# Shaping a minibinder against KaiA

KaiA is a circadian clock protein of cyanobacteria, and the target here is its C-terminal domain from Synechocystis sp. The site is a mostly helical surface with both nonpolar and charged side chains.

Target sequence: KPSHFYRNFSPQEKQEYLEDLSSQYREIILSYFSDEGTVNDLLDQFVNQAFFADLAISQILEIHMELMDEFSQHLKLEGRSEEVLLDYRLVLIDILAHLGEMYRRSIPR

The binder has 90 residues and meets the site with two helices.

Starting sequence: NRRIRELAAEIARLFGQLVPLHYQIAPLKAEYFRARRELGSNSPEVKALQAQLAPLLNKFEAIARQYIRVSKEYDAEVEEAERRARRRNQ

Predicted starting complex, target first:
């Protein structure tokens, strides 16, 4: 029963872990459209951390949906178009692709 | 446990709906970012890709919300079954 798996964390450890991942996910979204070229490193870090902890895909989807709700509310309060959300929604697709690749590589043939 | 098997089947069914959408969205996403970078965010090509992507993303996220809800229910049922098993072994 591996102690590094998320499901085996204490409630406090789970909260801290999810807060850290949510912060990383926010950074990925904000960096996705910058000219810095760091987004692939940030994606790899997020995905490796999630894969190492055996984090469920449903938890990653939940992090995404909570941030999209937050961003949507911010845009409405600022009176701005929600078309910007389409770009953010597409970031999830890249994260899922990276996770899928890691699971594929980890399966013995 | 019949309830746990039913929830696992529902999770598998929902995941089977997410996968094809992912494969539909991925190439359009690549075209969209290329077009936005090369032609500008207000170009007709970018607007056409947005129109194609939006309904696919809406459907993906609607199914993803169901997936999250059913996954939470599954986890709760597994946890309850484990609690019952521990009580029987005392």

Every structure and outcome described here is computed, not measured. Each design mutates the current lead, meaning the best binder so far, and is compared with it.

## Helix 1 beside the target's aspartates

What does K29H+R65W do to the starting design?

Binder Lys29 lies against target Leu90 and Ile93 and forms a salt bridge with Asp94, while binder Arg65 only grazes target Met65 and Asp69. The design ranks about the same and is not kept. His29 retains both nonpolar contacts and hydrogen-bonds to the target's Leu90 backbone, and Trp65 rests on target Met65. These gains may offset the lost salt bridge.

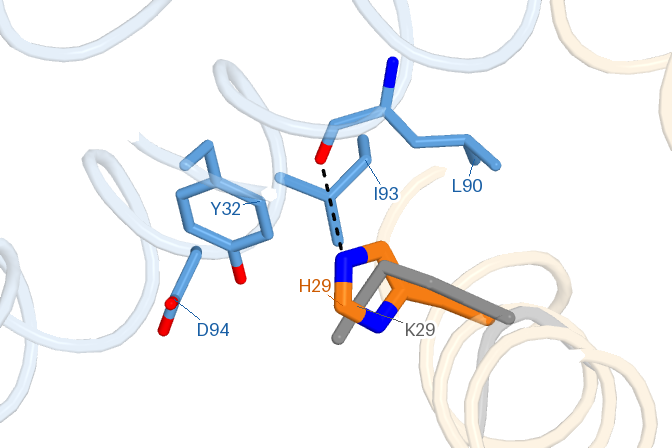
K29H, with the old side chain in gray, the new one in orange, and target Tyr32, Leu90, Ile93 and Asp94 in blue. Each close-up shows one of several predicted models, with close polar atoms joined by dashes; the discussion ignores those that don't recur across predictions.

How does K29L+A54Y+R65I fare?

Besides replacing Lys29 and Arg65 again, this changes binder Ala54, which just brushes target Leu86 and Arg89. It scores far below the current lead and is dropped. The binder cannot be placed with confidence, so there are no contacts to show which mutation is responsible.

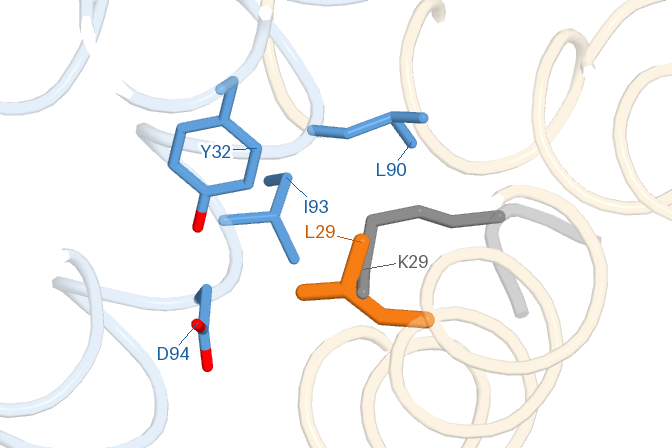
K29L beside target Tyr32, Leu90, Ile93 and Asp94.

What happens with R36I alone?

Binder Arg36 leans on target Phe33 and pairs with Asp87. Predicted binding hardly changes, and the arginine stays. Ile36 makes no lasting contact with the target, which suggests that this salt bridge contributes little.

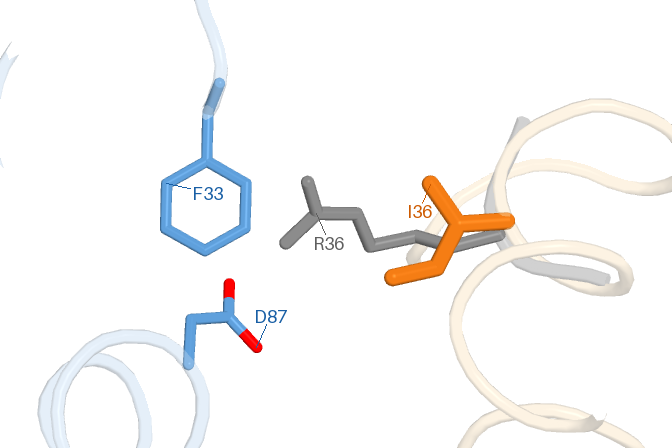
R36I near target Phe33 and Asp87.

And R34A?

Binder Arg34 has no regular partner on the target. The design scores level with the current lead and is set aside. Alanine finds no partner either, so the position probably lies outside the interface.

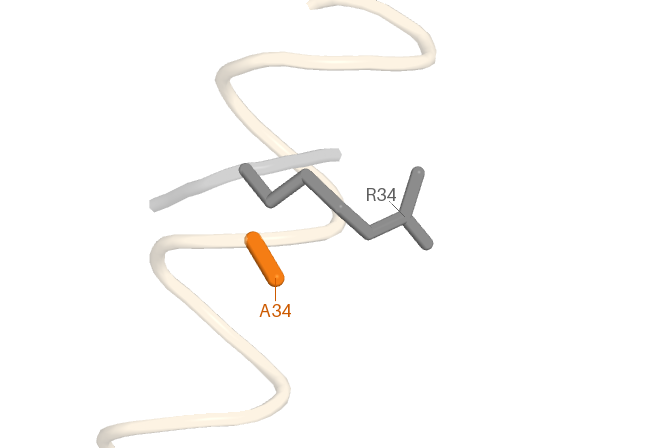
R34A, with no target residue close enough to draw.

What comes of K29L+K72S?

Both binder lysines form salt bridges, Lys29 with target Asp94 and Lys72 with target Glu62. The pair is predicted to diminish binding severely and is discarded. No reliable bound arrangement emerges. Both designs with Leu29 end this way, which casts suspicion on it, but neither tests it alone.

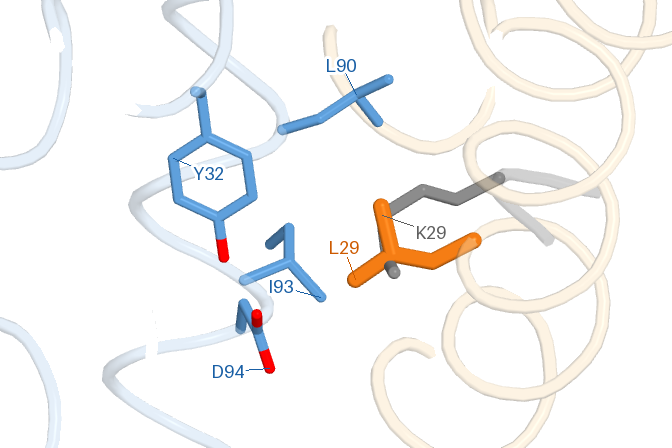
K29L with target Tyr32, Leu90, Ile93 and Asp94.

## Both helices around target Arg89 and Leu90

Where does N58Y rank?

Binder Asn58, on helix 2, hydrogen-bonds to target Arg89. The design ranks better and becomes the current lead. Tyr58 gives up that bond and makes no steady contact of its own. Elsewhere, binder His22 gains target Leu96 and binder Leu53 loses target Leu86, so the contacts do not clearly explain the improvement.

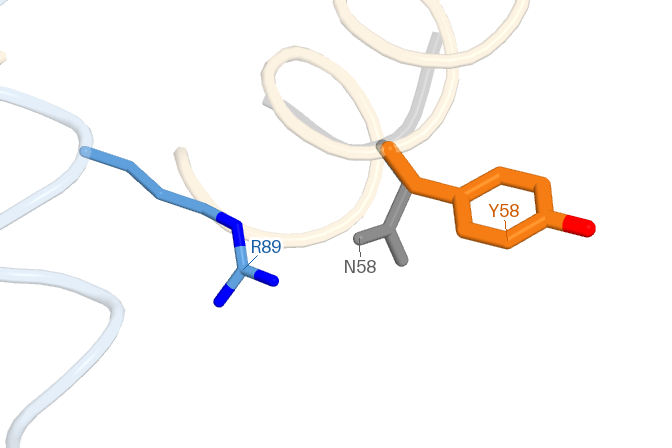
N58Y next to target Arg89.

With Tyr58 in place, what does F33K+R36K+Y67D do?

Binder Phe33 nestles among target Tyr32, Phe33 and Leu90. Binder Arg36 meets target Phe33 and Asp87, and binder Tyr67 covers target Ser58 and Leu61. The combination scores below the current lead and is dropped.

Lys33 gains polar bonds to target Tyr32 and Asp94 but leaves Leu90, while Lys36 keeps the arginine's partners. Asp67 hydrogen-bonds to target Ser58 and still touches Leu61. Putting charges where aromatic rings covered nonpolar surface may cost more than the new bonds return.

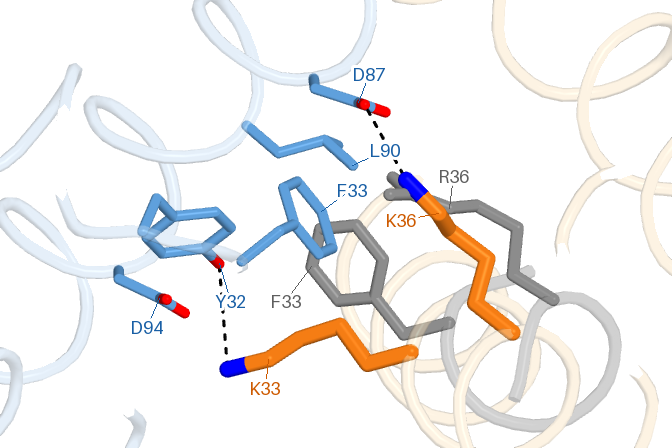
F33K+R36K among target Tyr32, Phe33, Asp87, Leu90 and Asp94.

How does K29M compare?

Binder Lys29 still spans target Leu90, Ile93 and Asp94. The ranking barely moves, so the lysine remains. Met29 keeps target Leu90 and Ile93 without the salt bridge, suggesting that nonpolar contact is enough at this position.

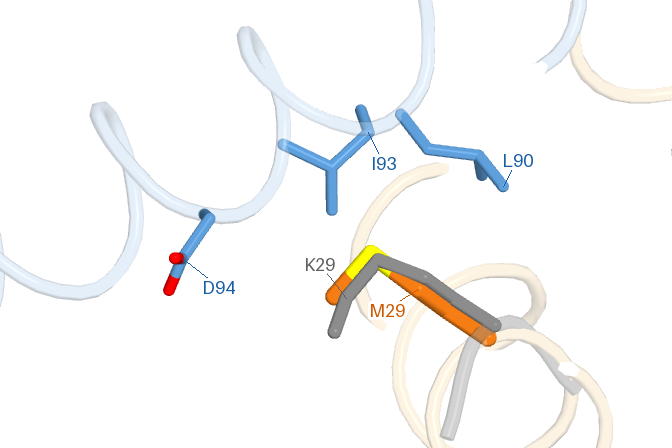
K29M against target Leu90, Ile93 and Asp94.

## The surface around target Ile93

What is the effect of F15E+H22F+R36K?

Binder Phe15 has no stable target contact, His22 sits on target Ile93, Leu96 and Ala97, and binder Arg36 reaches target Phe33 and Asp87. This design is predicted to boost binding, and all three mutations enter the current lead.

Phe22 covers the same patch as the histidine, Lys36 holds only target Asp87, and Glu15 stays clear of the target. A fully nonpolar ring plausibly suits that patch better, although no mutation here can be credited separately.

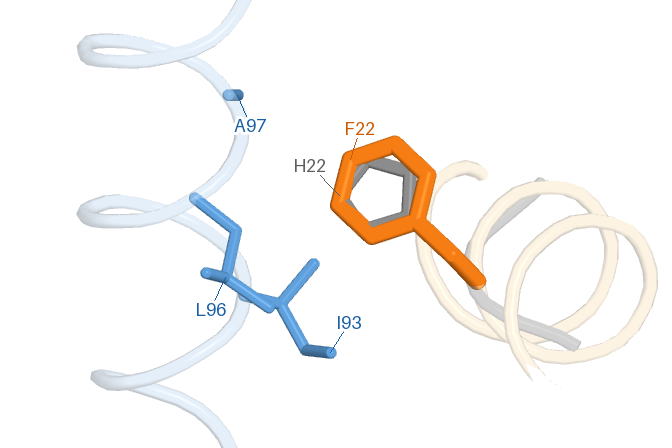
H22F over target Ile93, Leu96 and Ala97.

What about K29F+F33M?

Binder Lys29 contacts target Leu90, Ile93 and Asp94, and one helical turn away, binder Phe33 contacts target Tyr32, Phe33 and Leu90. Scoring slightly above the current lead, the design takes its place. Phe29 loses the salt bridge but lies across target Tyr32, Leu90 and Ile93, while Met33 touches only target Phe33. The new ring seems to take over part of the old ring's job.

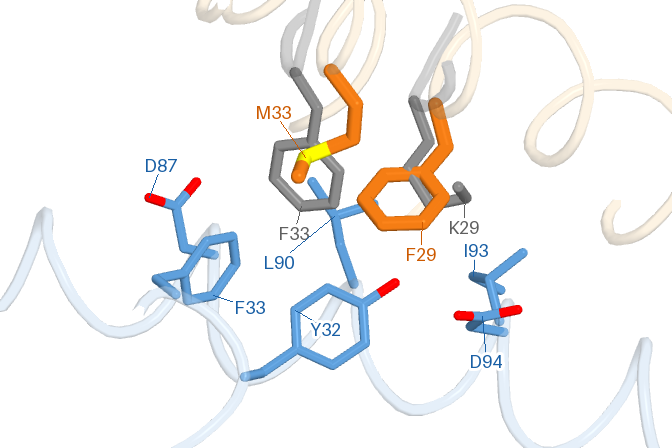
K29F+F33M with target Tyr32, Phe33, Asp87, Leu90, Ile93 and Asp94.

## Along helix 2

How does the interface respond to L57E+E61N+Y67N?

Binder Leu57 rests on target Arg89 and Leu90. Binder Glu61 pairs with target Arg89, hydrogen-bonds to His64 and touches Met65, while binder Tyr67 covers target Ser58 and Leu61. The design ranks worse and is not kept.

Glu57 now supplies the salt bridge to target Arg89 but trades Leu90 for Leu86. Asn61 hydrogen-bonds to target Arg89 and loses His64, and Asn67 scarcely reaches the target. Relocating the salt bridge probably cannot make up for the thinner packing.

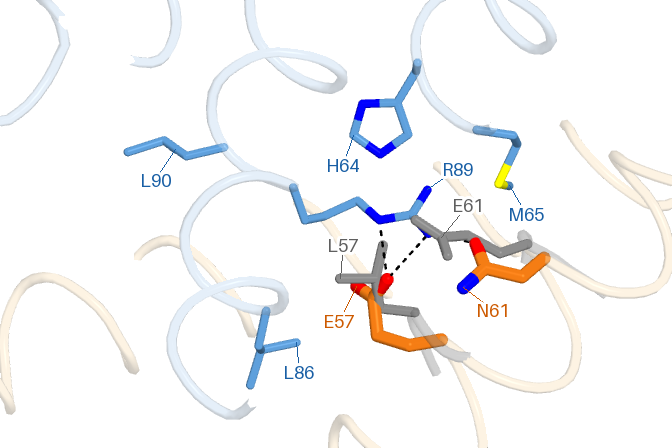
L57E+E61N near target His64, Met65, Leu86, Arg89 and Leu90.

What does F60M+E61V+I68Y bring?

Binder Phe60 presses on target Leu92 and Leu96, binder Glu61 holds target His64, Met65 and Arg89, and binder Ile68 meets target Leu61 and Glu62. The design ranks far worse, leaving the current lead intact. Its placement is too uncertain to read contacts from. Removing the glutamate's polar bonds while reshaping two packing residues may be more than this helix tolerates.

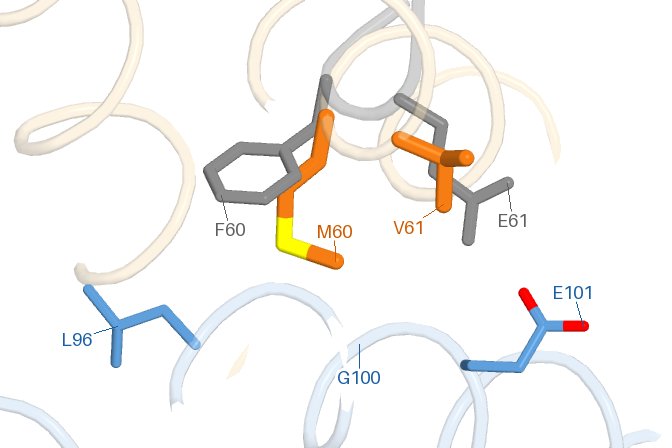
F60M+E61V, with the old binder laid onto the new pose, beside target Leu96, Gly100 and Glu101.

## Helix 1 and the interface edges

What follows from F29M?

Binder Phe29 lies on target Tyr32, Leu90 and Ile93. The two designs score about alike, and phenylalanine stays. Methionine reaches the same residues, so an aromatic ring appears optional.

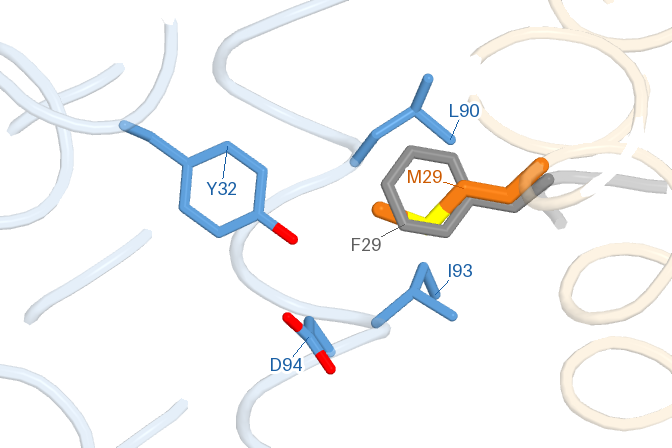
F29M beside target Tyr32, Leu90, Ile93 and Asp94.

How does M33K turn out?

Binder Met33 touches only target Phe33. Predicted binding is essentially unchanged, and the mutation is not adopted. Lys33 turns to target Tyr32, making a hydrogen bond, and forms a salt bridge with Asp94. Those bonds may merely repay the cost of drawing a charge out of water.

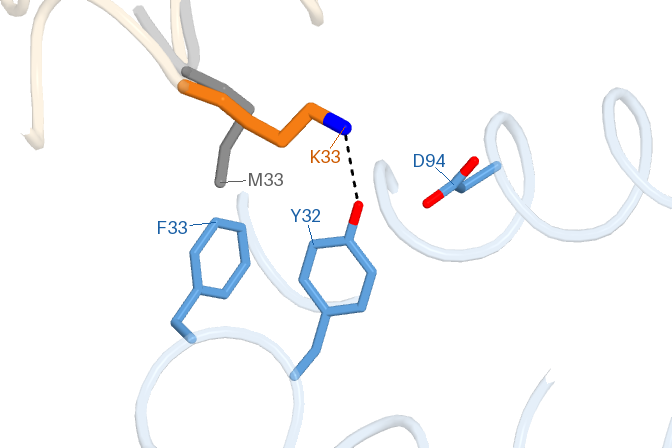
M33K with target Tyr32, Phe33 and Asp94.

Where does Y32K+R65W land?

Binder Tyr32 hydrogen-bonds to target Asp87 and lies against it and Leu90. Binder Arg65 now touches target Met65 and pairs with Asp69, though it sits near the positive Arg89. These mutations are predicted to diminish binding and are left behind.

Lys32 forms a salt bridge with target Asp87 but loses the packing, and Trp65 keeps only target Met65. Since R65W appeared earlier in a neutral design, losing the tyrosine is a plausible cause, but Arg65 now has more contacts to lose too.

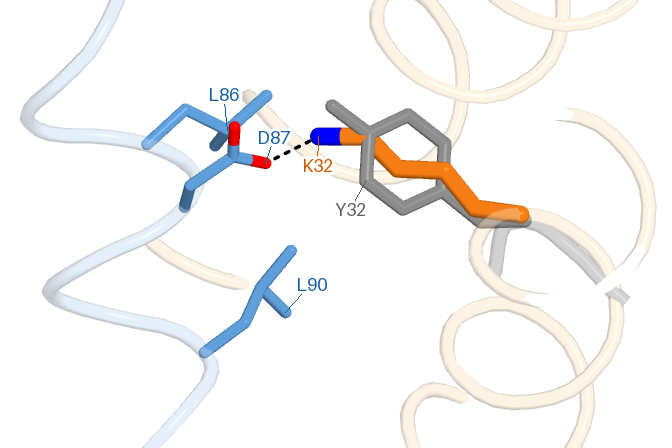
Y32K near target Leu86, Asp87 and Leu90.

What happens with F22H+Y67D+S71N?

Binder Phe22 covers target Ile93, Leu96 and Ala97, binder Tyr67 covers target Ser58 and Leu61, and binder Ser71 skims target Ser58. The result scores below the current lead and is discarded.

His22 keeps the patch and hydrogen-bonds to the target's Ile93 backbone. Asn71 bonds to target Ser58, while Asp67 makes only faint contact. Again, added hydrogen bonds seem a poor exchange for nonpolar packing, though each mutation's share is unknown.

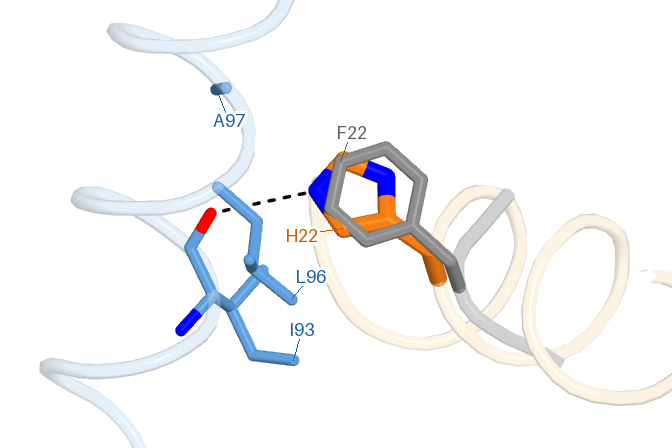
F22H over target Ile93, Leu96 and Ala97.

How does F29M+N42E score?

Binder Phe29 contacts target Tyr32, Leu90 and Ile93, whereas Asn42, in a binder loop, has no lasting target partner. The design ranks about even with the current lead, which stands. Met29 retains target Leu90 and Ile93, and Glu42 finds no partner, consistent with methionine being an adequate substitute and this loop position mattering little.

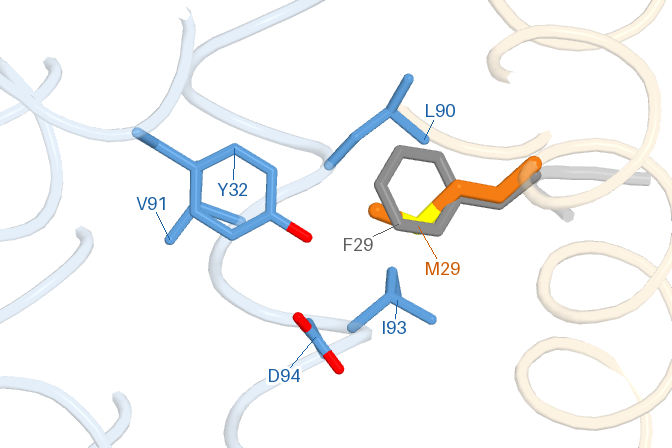
F29M among target Tyr32, Leu90, Val91, Ile93 and Asp94.

## The whole interface

The best design carries F15E+H22F+K29F+F33M+R36K+N58Y. It ranks far better than the start, and its interface is predicted with confidence.

Final sequence: NRRIRELAAEIARLEGQLVPLFYQIAPLFAEYMRAKRELGSNSPEVKALQAQLAPLLYKFEAIARQYIRVSKEYDAEVEEAERRARRRNQ

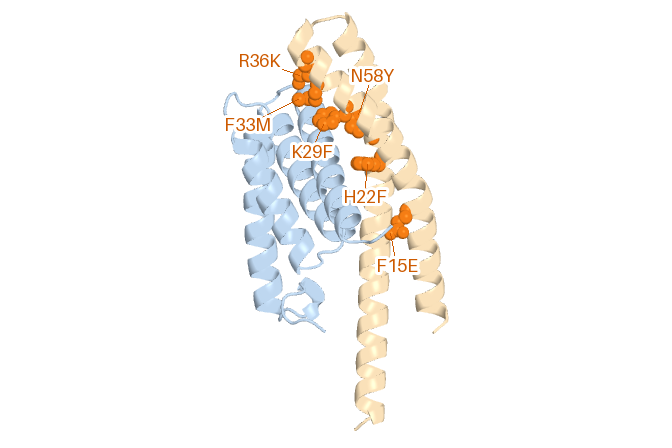
The final complex, with the target in pale blue, the binder in pale orange and side chains that differ from the start as orange spheres.

What does KaiA want from a binder?

On helix 1, the predictions favor nonpolar cover for target Leu90, Ile93, Leu96 and Ala97, supplied by binder Phe22, Ile25 and either phenylalanine or methionine at 29. Binder Tyr32 adds both packing and a hydrogen bond to target Asp87. Binder positions 33 and 36 are more permissive: methionine and lysine do equally well at 33, and the salt bridge at 36 appears dispensable.

On helix 2, they favor keeping the large packing side chains of binder Leu57, Phe60, Tyr67 and Ile68, along with Glu61 facing target His64 and Arg89, although these were only changed in groups. Binder Arg65 and Lys72 complement target Asp69 and Glu62, and tyrosine is preferred at binder position 58 for no evident reason.

The predictions disfavor combinations that put leucine at 29, lysine at 32 or a small polar residue at 67, or that remove the glutamate at 61. Above all, they argue against giving up nonpolar packing to gain another hydrogen bond or salt bridge.